Client: How does an antibody grip a surface where lysine, arginine and aspartate crowd together beside exposed aromatic and aliphatic side chains? That is the problem at this site on a bacterial HTH hxlR-type domain-containing protein.

The target is: MTPTPGTPVRGSTSGRPLMVLLDSLGQRWTLRILWELRDAPASFRDLRARCDAISPTVLNARLKMLRDLDLVDLGDTGYCLTPWGRDLGSHFARLDQWATHWAARSDGGSPGDAVAVPSRPG

My starting Fv is: VH: QVQLVQSGAEVKKPGSSVKVSCKASGGSFRKHEVSWVRQAPGQGLEYLGEVLAPDDFANYNKKFKGRVTITADKSTSTAYMELSSLRSEDTAVYYCARGGESSRRSESSLVYWGQGTMVTVSS VL: DVVMTQSPLSLPVTLGQPASISCRSSQSILQNYGLRYLNWFQQRPGQSPRRLIYKVSNRDSGVPDRFSGSGSGTDFTLKISRVEAEDVGVYYCMQADQTTKTFGQGTKLEIK

Consultant: It has to accommodate both charges while covering the nonpolar groups. All structures and outcomes here are computed predictions, so real binding may differ. Numbering runs sequentially along each chain, without an antibody scheme.

Client: Take heavy-chain p.Ser106Lys / light-chain p.Leu35Val. The serine hydrogen-bonds to target Asp68, and the leucine rests against that same aspartate.

Consultant: Predicted binding is far weaker, with no reliable pose. Lysine may be too long here despite its complementary charge, but the shorter valine could also be responsible.

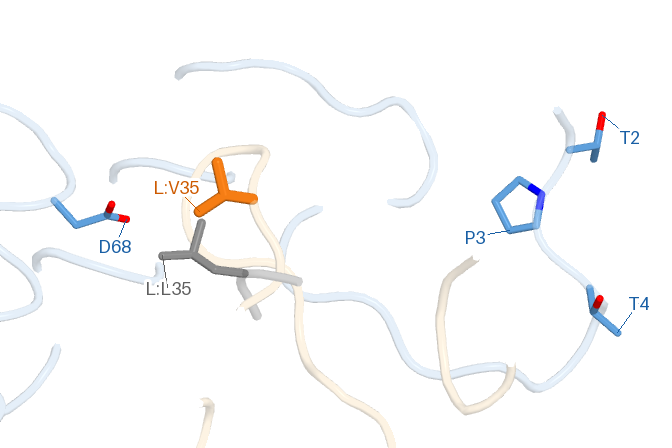
Light-chain p.Leu35Val is shown with target Thr2, Pro3, Thr4 and Asp68, with the old side chain gray, the new one orange and target residues blue. Each close-up shows one of several predicted models, with close polar atoms joined by dashes; the discussion ignores those that don't recur across predictions.

Client: What about heavy-chain p.Arg104Trp? This CDR-H3 arginine lies against target Asp68.

Consultant: It is predicted to destabilize the complex greatly, leaving the binding geometry uncertain. A bulky, neutral ring is probably a poor substitute for a flexible cation beside an acid.

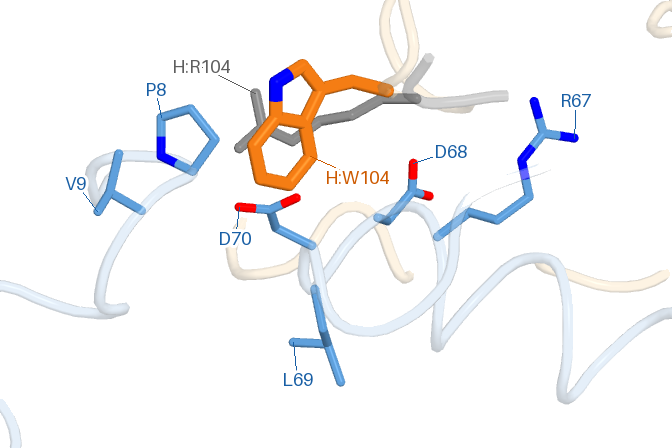
Heavy-chain p.Arg104Trp is shown with target Arg67, Asp68, Leu69 and Asp70.

Client: And heavy-chain p.Phe57Ser? That CDR-H2 ring covers target Phe44, Pro56, Thr57 and Asn60.

Consultant: The replacement is predicted to be harmful. No dependable pose emerges, but serine is presumably too small and polar to cover this patch.

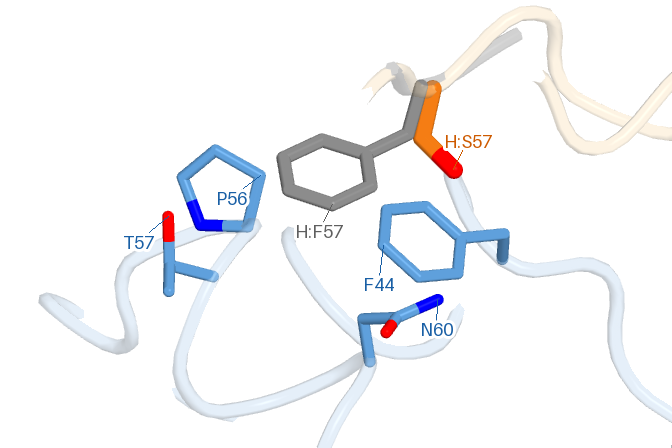
Heavy-chain p.Phe57Ser is laid onto the earlier pose beside target Phe44, Pro56, Thr57 and Asn60.

Client: Consider heavy-chain p.Ser106Gly / light-chain p.Gly34Leu. The serine bonds to target Asp68, while the CDR-L1 glycine has no consistent partner.

Consultant: Predicted binding is stronger, and this variant becomes the baseline. The new glycine only grazes target Asp68, and the leucine makes no lasting contact. As the pose shifts, heavy-chain Arg105 moves away from like-charged target Arg67 and forms a salt bridge with Asp68, while heavy-chain Arg104 reaches target Asp70. Better charge pairing may explain the gain, though neither replacement can be credited alone.

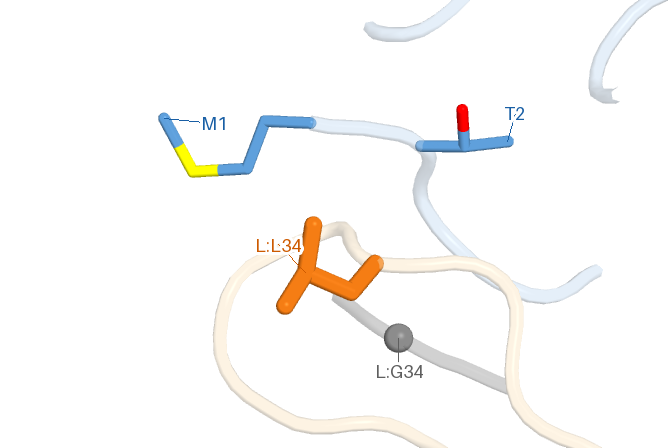
Light-chain p.Gly34Leu is shown with target Met1 and Thr2.

Client: What happens with heavy-chain p.Arg105Pro? Besides that salt bridge, the arginine has a backbone hydrogen bond to target Asp68 and touches target Lys64.

Consultant: Proline is predicted to stabilize the complex and joins the baseline. It nestles against target Lys64, Arg67 and Asp68. In the adjusted pose, heavy-chain Gly106 gains a backbone hydrogen bond to target Asp68, and light-chain Gln98 reaches target Met65. A neutral ring probably suits the two neighbouring cations, and may also stiffen the loop.

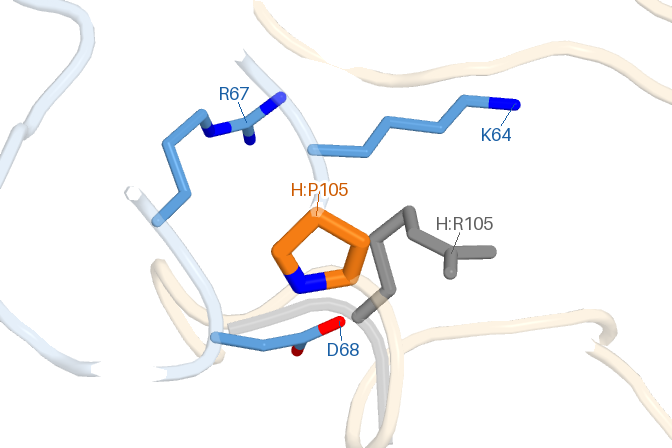
Heavy-chain p.Arg105Pro is shown with target Lys64, Arg67 and Asp68.

Client: How about light-chain p.Asn32Ser / p.Gln98Glu? The asparagine has no regular contact. The CDR-L3 glutamine meets target Ala61, Lys64 and Met65, with a backbone hydrogen bond to Lys64.

Consultant: Together they weaken predicted binding. The serine bonds to target Asp23, but the glutamate keeps only the Ala61 contact and the backbone bond. Light-chain Tyr37 also loses its hydrogen bond to target Asp68. These losses seem to outweigh the new bond.

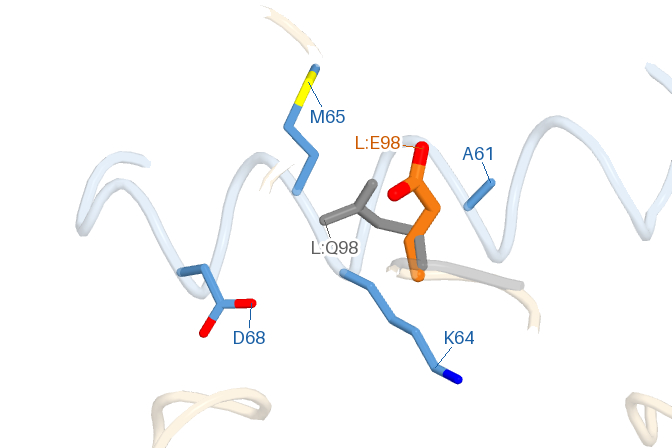
Light-chain p.Gln98Glu is shown with target Ala61, Lys64, Met65 and Asp68.

Client: Suppose the pairing is heavy-chain p.Leu52Met / light-chain p.Gln98Glu. The CDR-H2 leucine sits against target Leu74, and the glutamine has the contacts just described.

Consultant: That is predicted to be very harmful. Methionine merely brushes target Leu74 and nearby residues, and glutamate again gives up packing against target Lys64 and Met65. An opposite charge near that lysine apparently does not ensure a good fit, although both replacements may contribute.

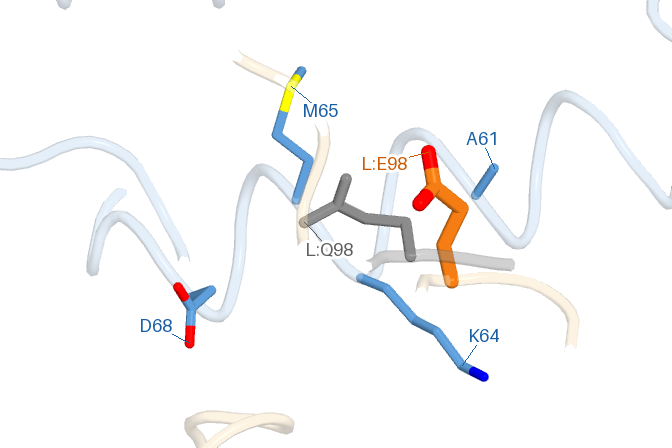
Light-chain p.Gln98Glu appears beside target Ala61, Lys64, Met65 and Asp68.

Client: And heavy-chain p.Glu33Pro / light-chain p.Gln98Pro? The CDR-H1 glutamate just skims target Lys64, on the helix where the glutamine rests.

Consultant: Predicted binding is much weaker. Heavy-chain Pro33 has no stable contact, and light-chain Pro98 retains only target Ala61 and the backbone bond to Lys64. The recurring loss of packing suggests that glutamine fits this helix, but either proline could also distort its loop.

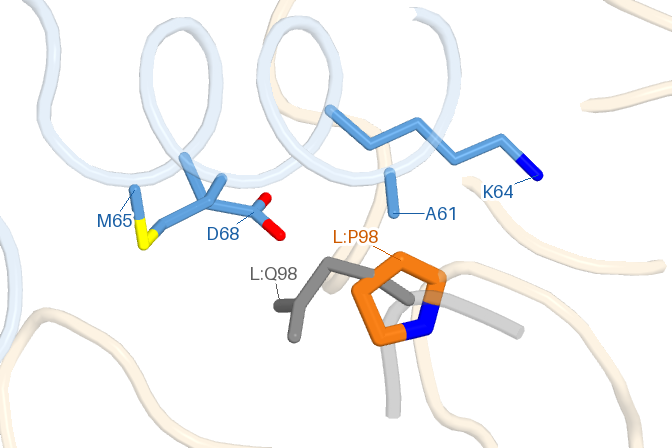
Light-chain p.Gln98Pro is shown with target Ala61, Lys64, Met65 and Asp68.

Client: What does heavy-chain p.Pro105Lys do? The proline lies against target Lys64, Arg67 and Asp68.

Consultant: It is predicted to destabilize the complex. Lysine scarcely reaches target Asp68, and heavy-chain Ser103 loses its backbone hydrogen bond to target Arg67. As with arginine, a long cation seems less suited to this spot than a compact ring.

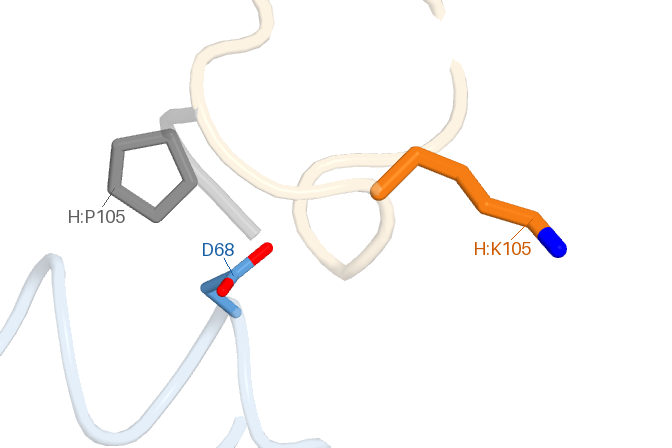
Heavy-chain p.Pro105Lys is shown with target Asp68, the old binder laid onto the new pose.

Client: Take heavy-chain p.Arg104Asn / light-chain p.Tyr33Phe. In the baseline, the arginine touches target Asp68 and forms a salt bridge with Asp70. The tyrosine contacts target Pro17 and Val20.

Consultant: This variant has far weaker predicted binding. Asparagine hydrogen-bonds to target Asp68 but cannot form the salt bridge, and phenylalanine moves to target Asp23, Ser24 and Gln27. Heavy-chain Gly106 and light-chain Tyr37 lose their bonds to target Asp68, although light-chain Lys55 now pairs with it. Losing arginine's charge is a plausible cause, consistent with the tryptophan result.

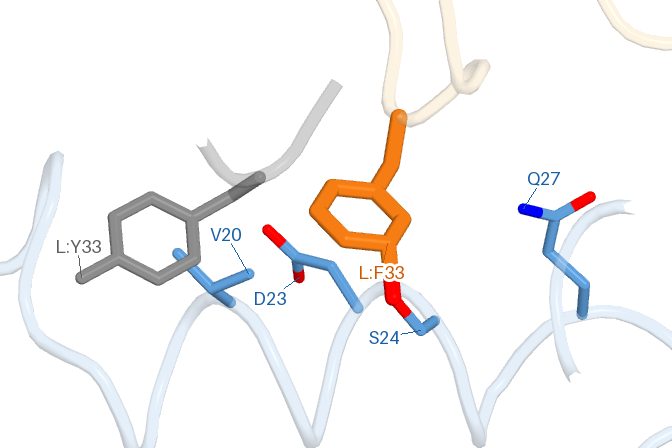
Light-chain p.Tyr33Phe is shown with target Val20, Asp23, Ser24 and Gln27, the old binder laid onto the new pose.

Client: What about heavy-chain p.Arg30Lys / p.Asp55Gly? The arginine grazes target Asp76. The aspartate lies against target Phe44 and Tyr79, hydrogen-bonding to the latter.

Consultant: The pair is predicted to destabilize the complex severely, and no trustworthy pose results. Glycine has no side chain to accept the tyrosine's hydrogen bond, making it the likelier cause, though its effect is not isolated.

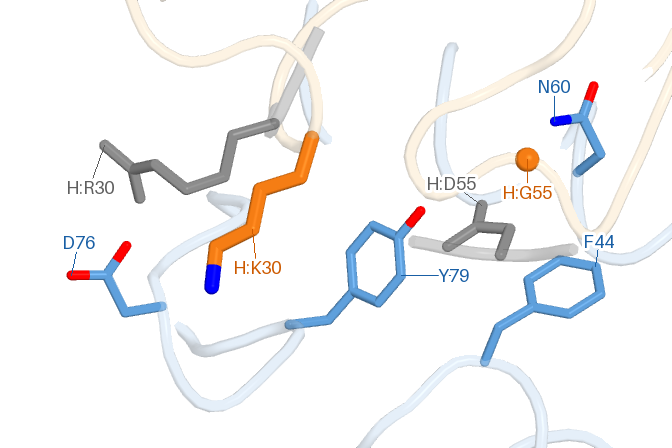
Heavy-chain p.Arg30Lys / p.Asp55Gly is laid onto the earlier pose beside target Phe44, Asn60, Asp76 and Tyr79.

Client: And heavy-chain p.Phe57Pro / p.Arg104Tyr? The phenylalanine covers the patch around target Phe44, and the arginine spans target Asp68 and Asp70.

Consultant: Predicted binding is much weaker. Proline keeps target Phe44 and makes a backbone hydrogen bond to Asn60, while tyrosine turns to target Val20 and Leu69. The shift also breaks the salt bridge between heavy-chain Glu50 and target Lys64. Reduced aromatic coverage and lost charge pairing probably both matter.

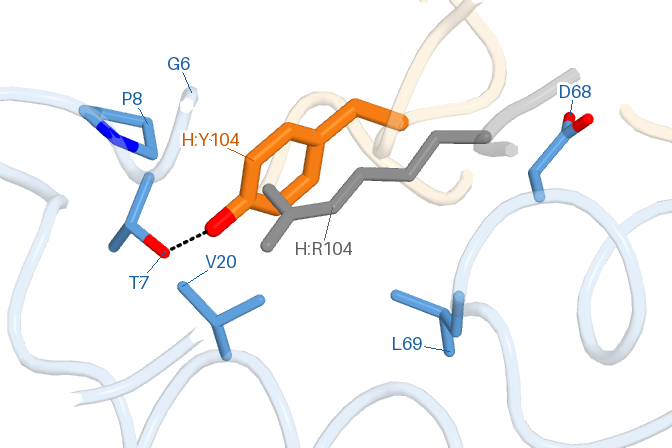
Heavy-chain p.Arg104Tyr is shown with target Val20, Asp68 and Leu69, the old binder laid onto the new pose.

Client: How does heavy-chain p.Arg30Tyr / p.Phe57Tyr fare? The arginine brushes target Asp76, and the phenylalanine covers target Phe44, Pro56, Thr57 and Asn60.

Consultant: It is predicted to be harmless but no real help, so the baseline stays. Heavy-chain Tyr30 remains peripheral, while Tyr57 keeps the ring's contacts and adds a hydrogen bond to target Thr57. The ring seems to matter more than the hydroxyl.

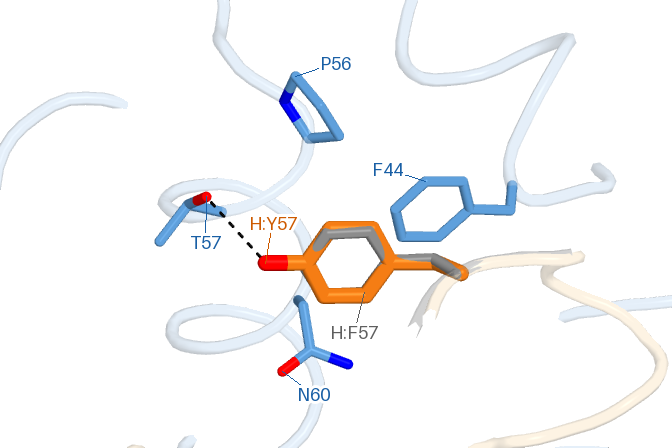
Heavy-chain p.Phe57Tyr is shown with target Phe44, Pro56, Thr57 and Asn60.

Client: Consider heavy-chain p.Pro54Ile / p.Gly106Ser. The CDR-H2 proline hardly reaches target Leu74, and the glycine has a backbone hydrogen bond to target Asp68.

Consultant: This pair is predicted to be helpful, and both replacements are kept. Isoleucine settles against target Leu74, and the restored serine adds a side-chain hydrogen bond to target Asp68. Either gain may offset the losses as the pose moves: heavy-chain Leu52 and Arg104 stop packing against target Leu74 and Asp70 respectively, and light-chain Tyr37 loses its bond to target Asp68.

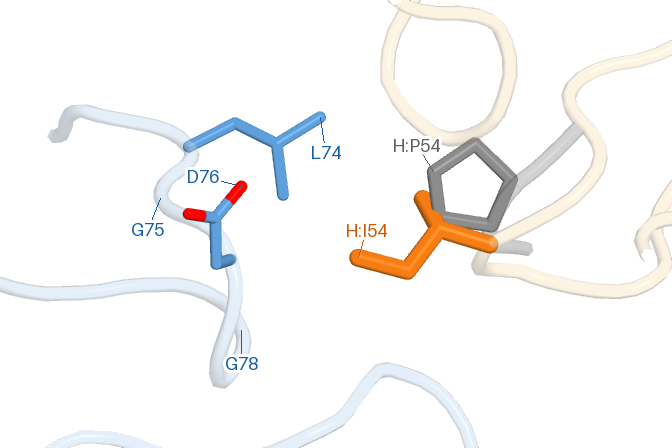
Heavy-chain p.Pro54Ile is shown with target Leu74, Gly75, Asp76 and Gly78.

Client: Which variant ranks best overall?

Consultant: That one, with far stronger predicted binding than the start and a confidently modelled interface. Its net replacements are heavy-chain p.Pro54Ile / p.Arg105Pro and light-chain p.Gly34Leu.

Its sequence is: VH: QVQLVQSGAEVKKPGSSVKVSCKASGGSFRKHEVSWVRQAPGQGLEYLGEVLAIDDFANYNKKFKGRVTITADKSTSTAYMELSSLRSEDTAVYYCARGGESSRPSESSLVYWGQGTMVTVSS VL: DVVMTQSPLSLPVTLGQPASISCRSSQSILQNYLLRYLNWFQQRPGQSPRRLIYKVSNRDSGVPDRFSGSGSGTDFTLKISRVEAEDVGVYYCMQADQTTKTFGQGTKLEIK

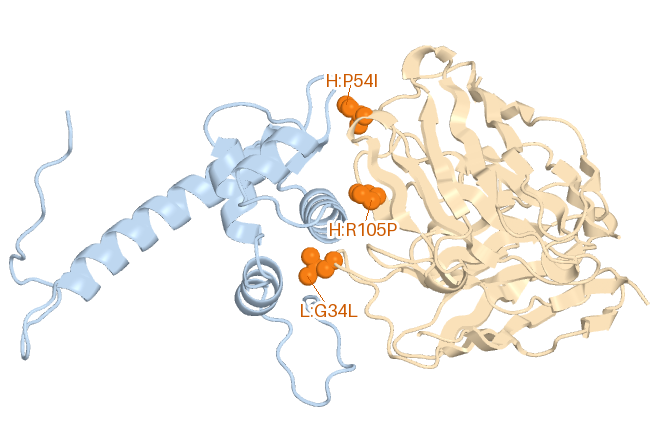
The whole final complex is shown with the target pale blue, the binder pale orange and side chains that differ from the start as orange spheres.

Client: So what does this target want from a binder?

Consultant: In heavy-chain CDR-H2, the predictions favor an aromatic ring at 57 over target Phe44 and Pro56. Paired replacements also suggest aspartate at 55 for target Tyr79 and a branched nonpolar side chain at 54 for target Leu74. Heavy-chain Glu50 and Lys31 supply salt bridges to target Lys64 and Asp76.

In heavy-chain CDR-H3, they favor arginine at 104 beside target Asp68, proline at 105 against target Lys64 and Arg67, and a small residue at 106 that can hydrogen-bond to Asp68. At light-chain 98, they lean toward glutamine along the target helix, although no variant isolates it.

They disfavor removing the ring at heavy-chain 57, neutralizing 104, or placing a long cation at 105. A new hydrogen bond or an apparently complementary charge seems a poor trade when the surrounding packing is lost.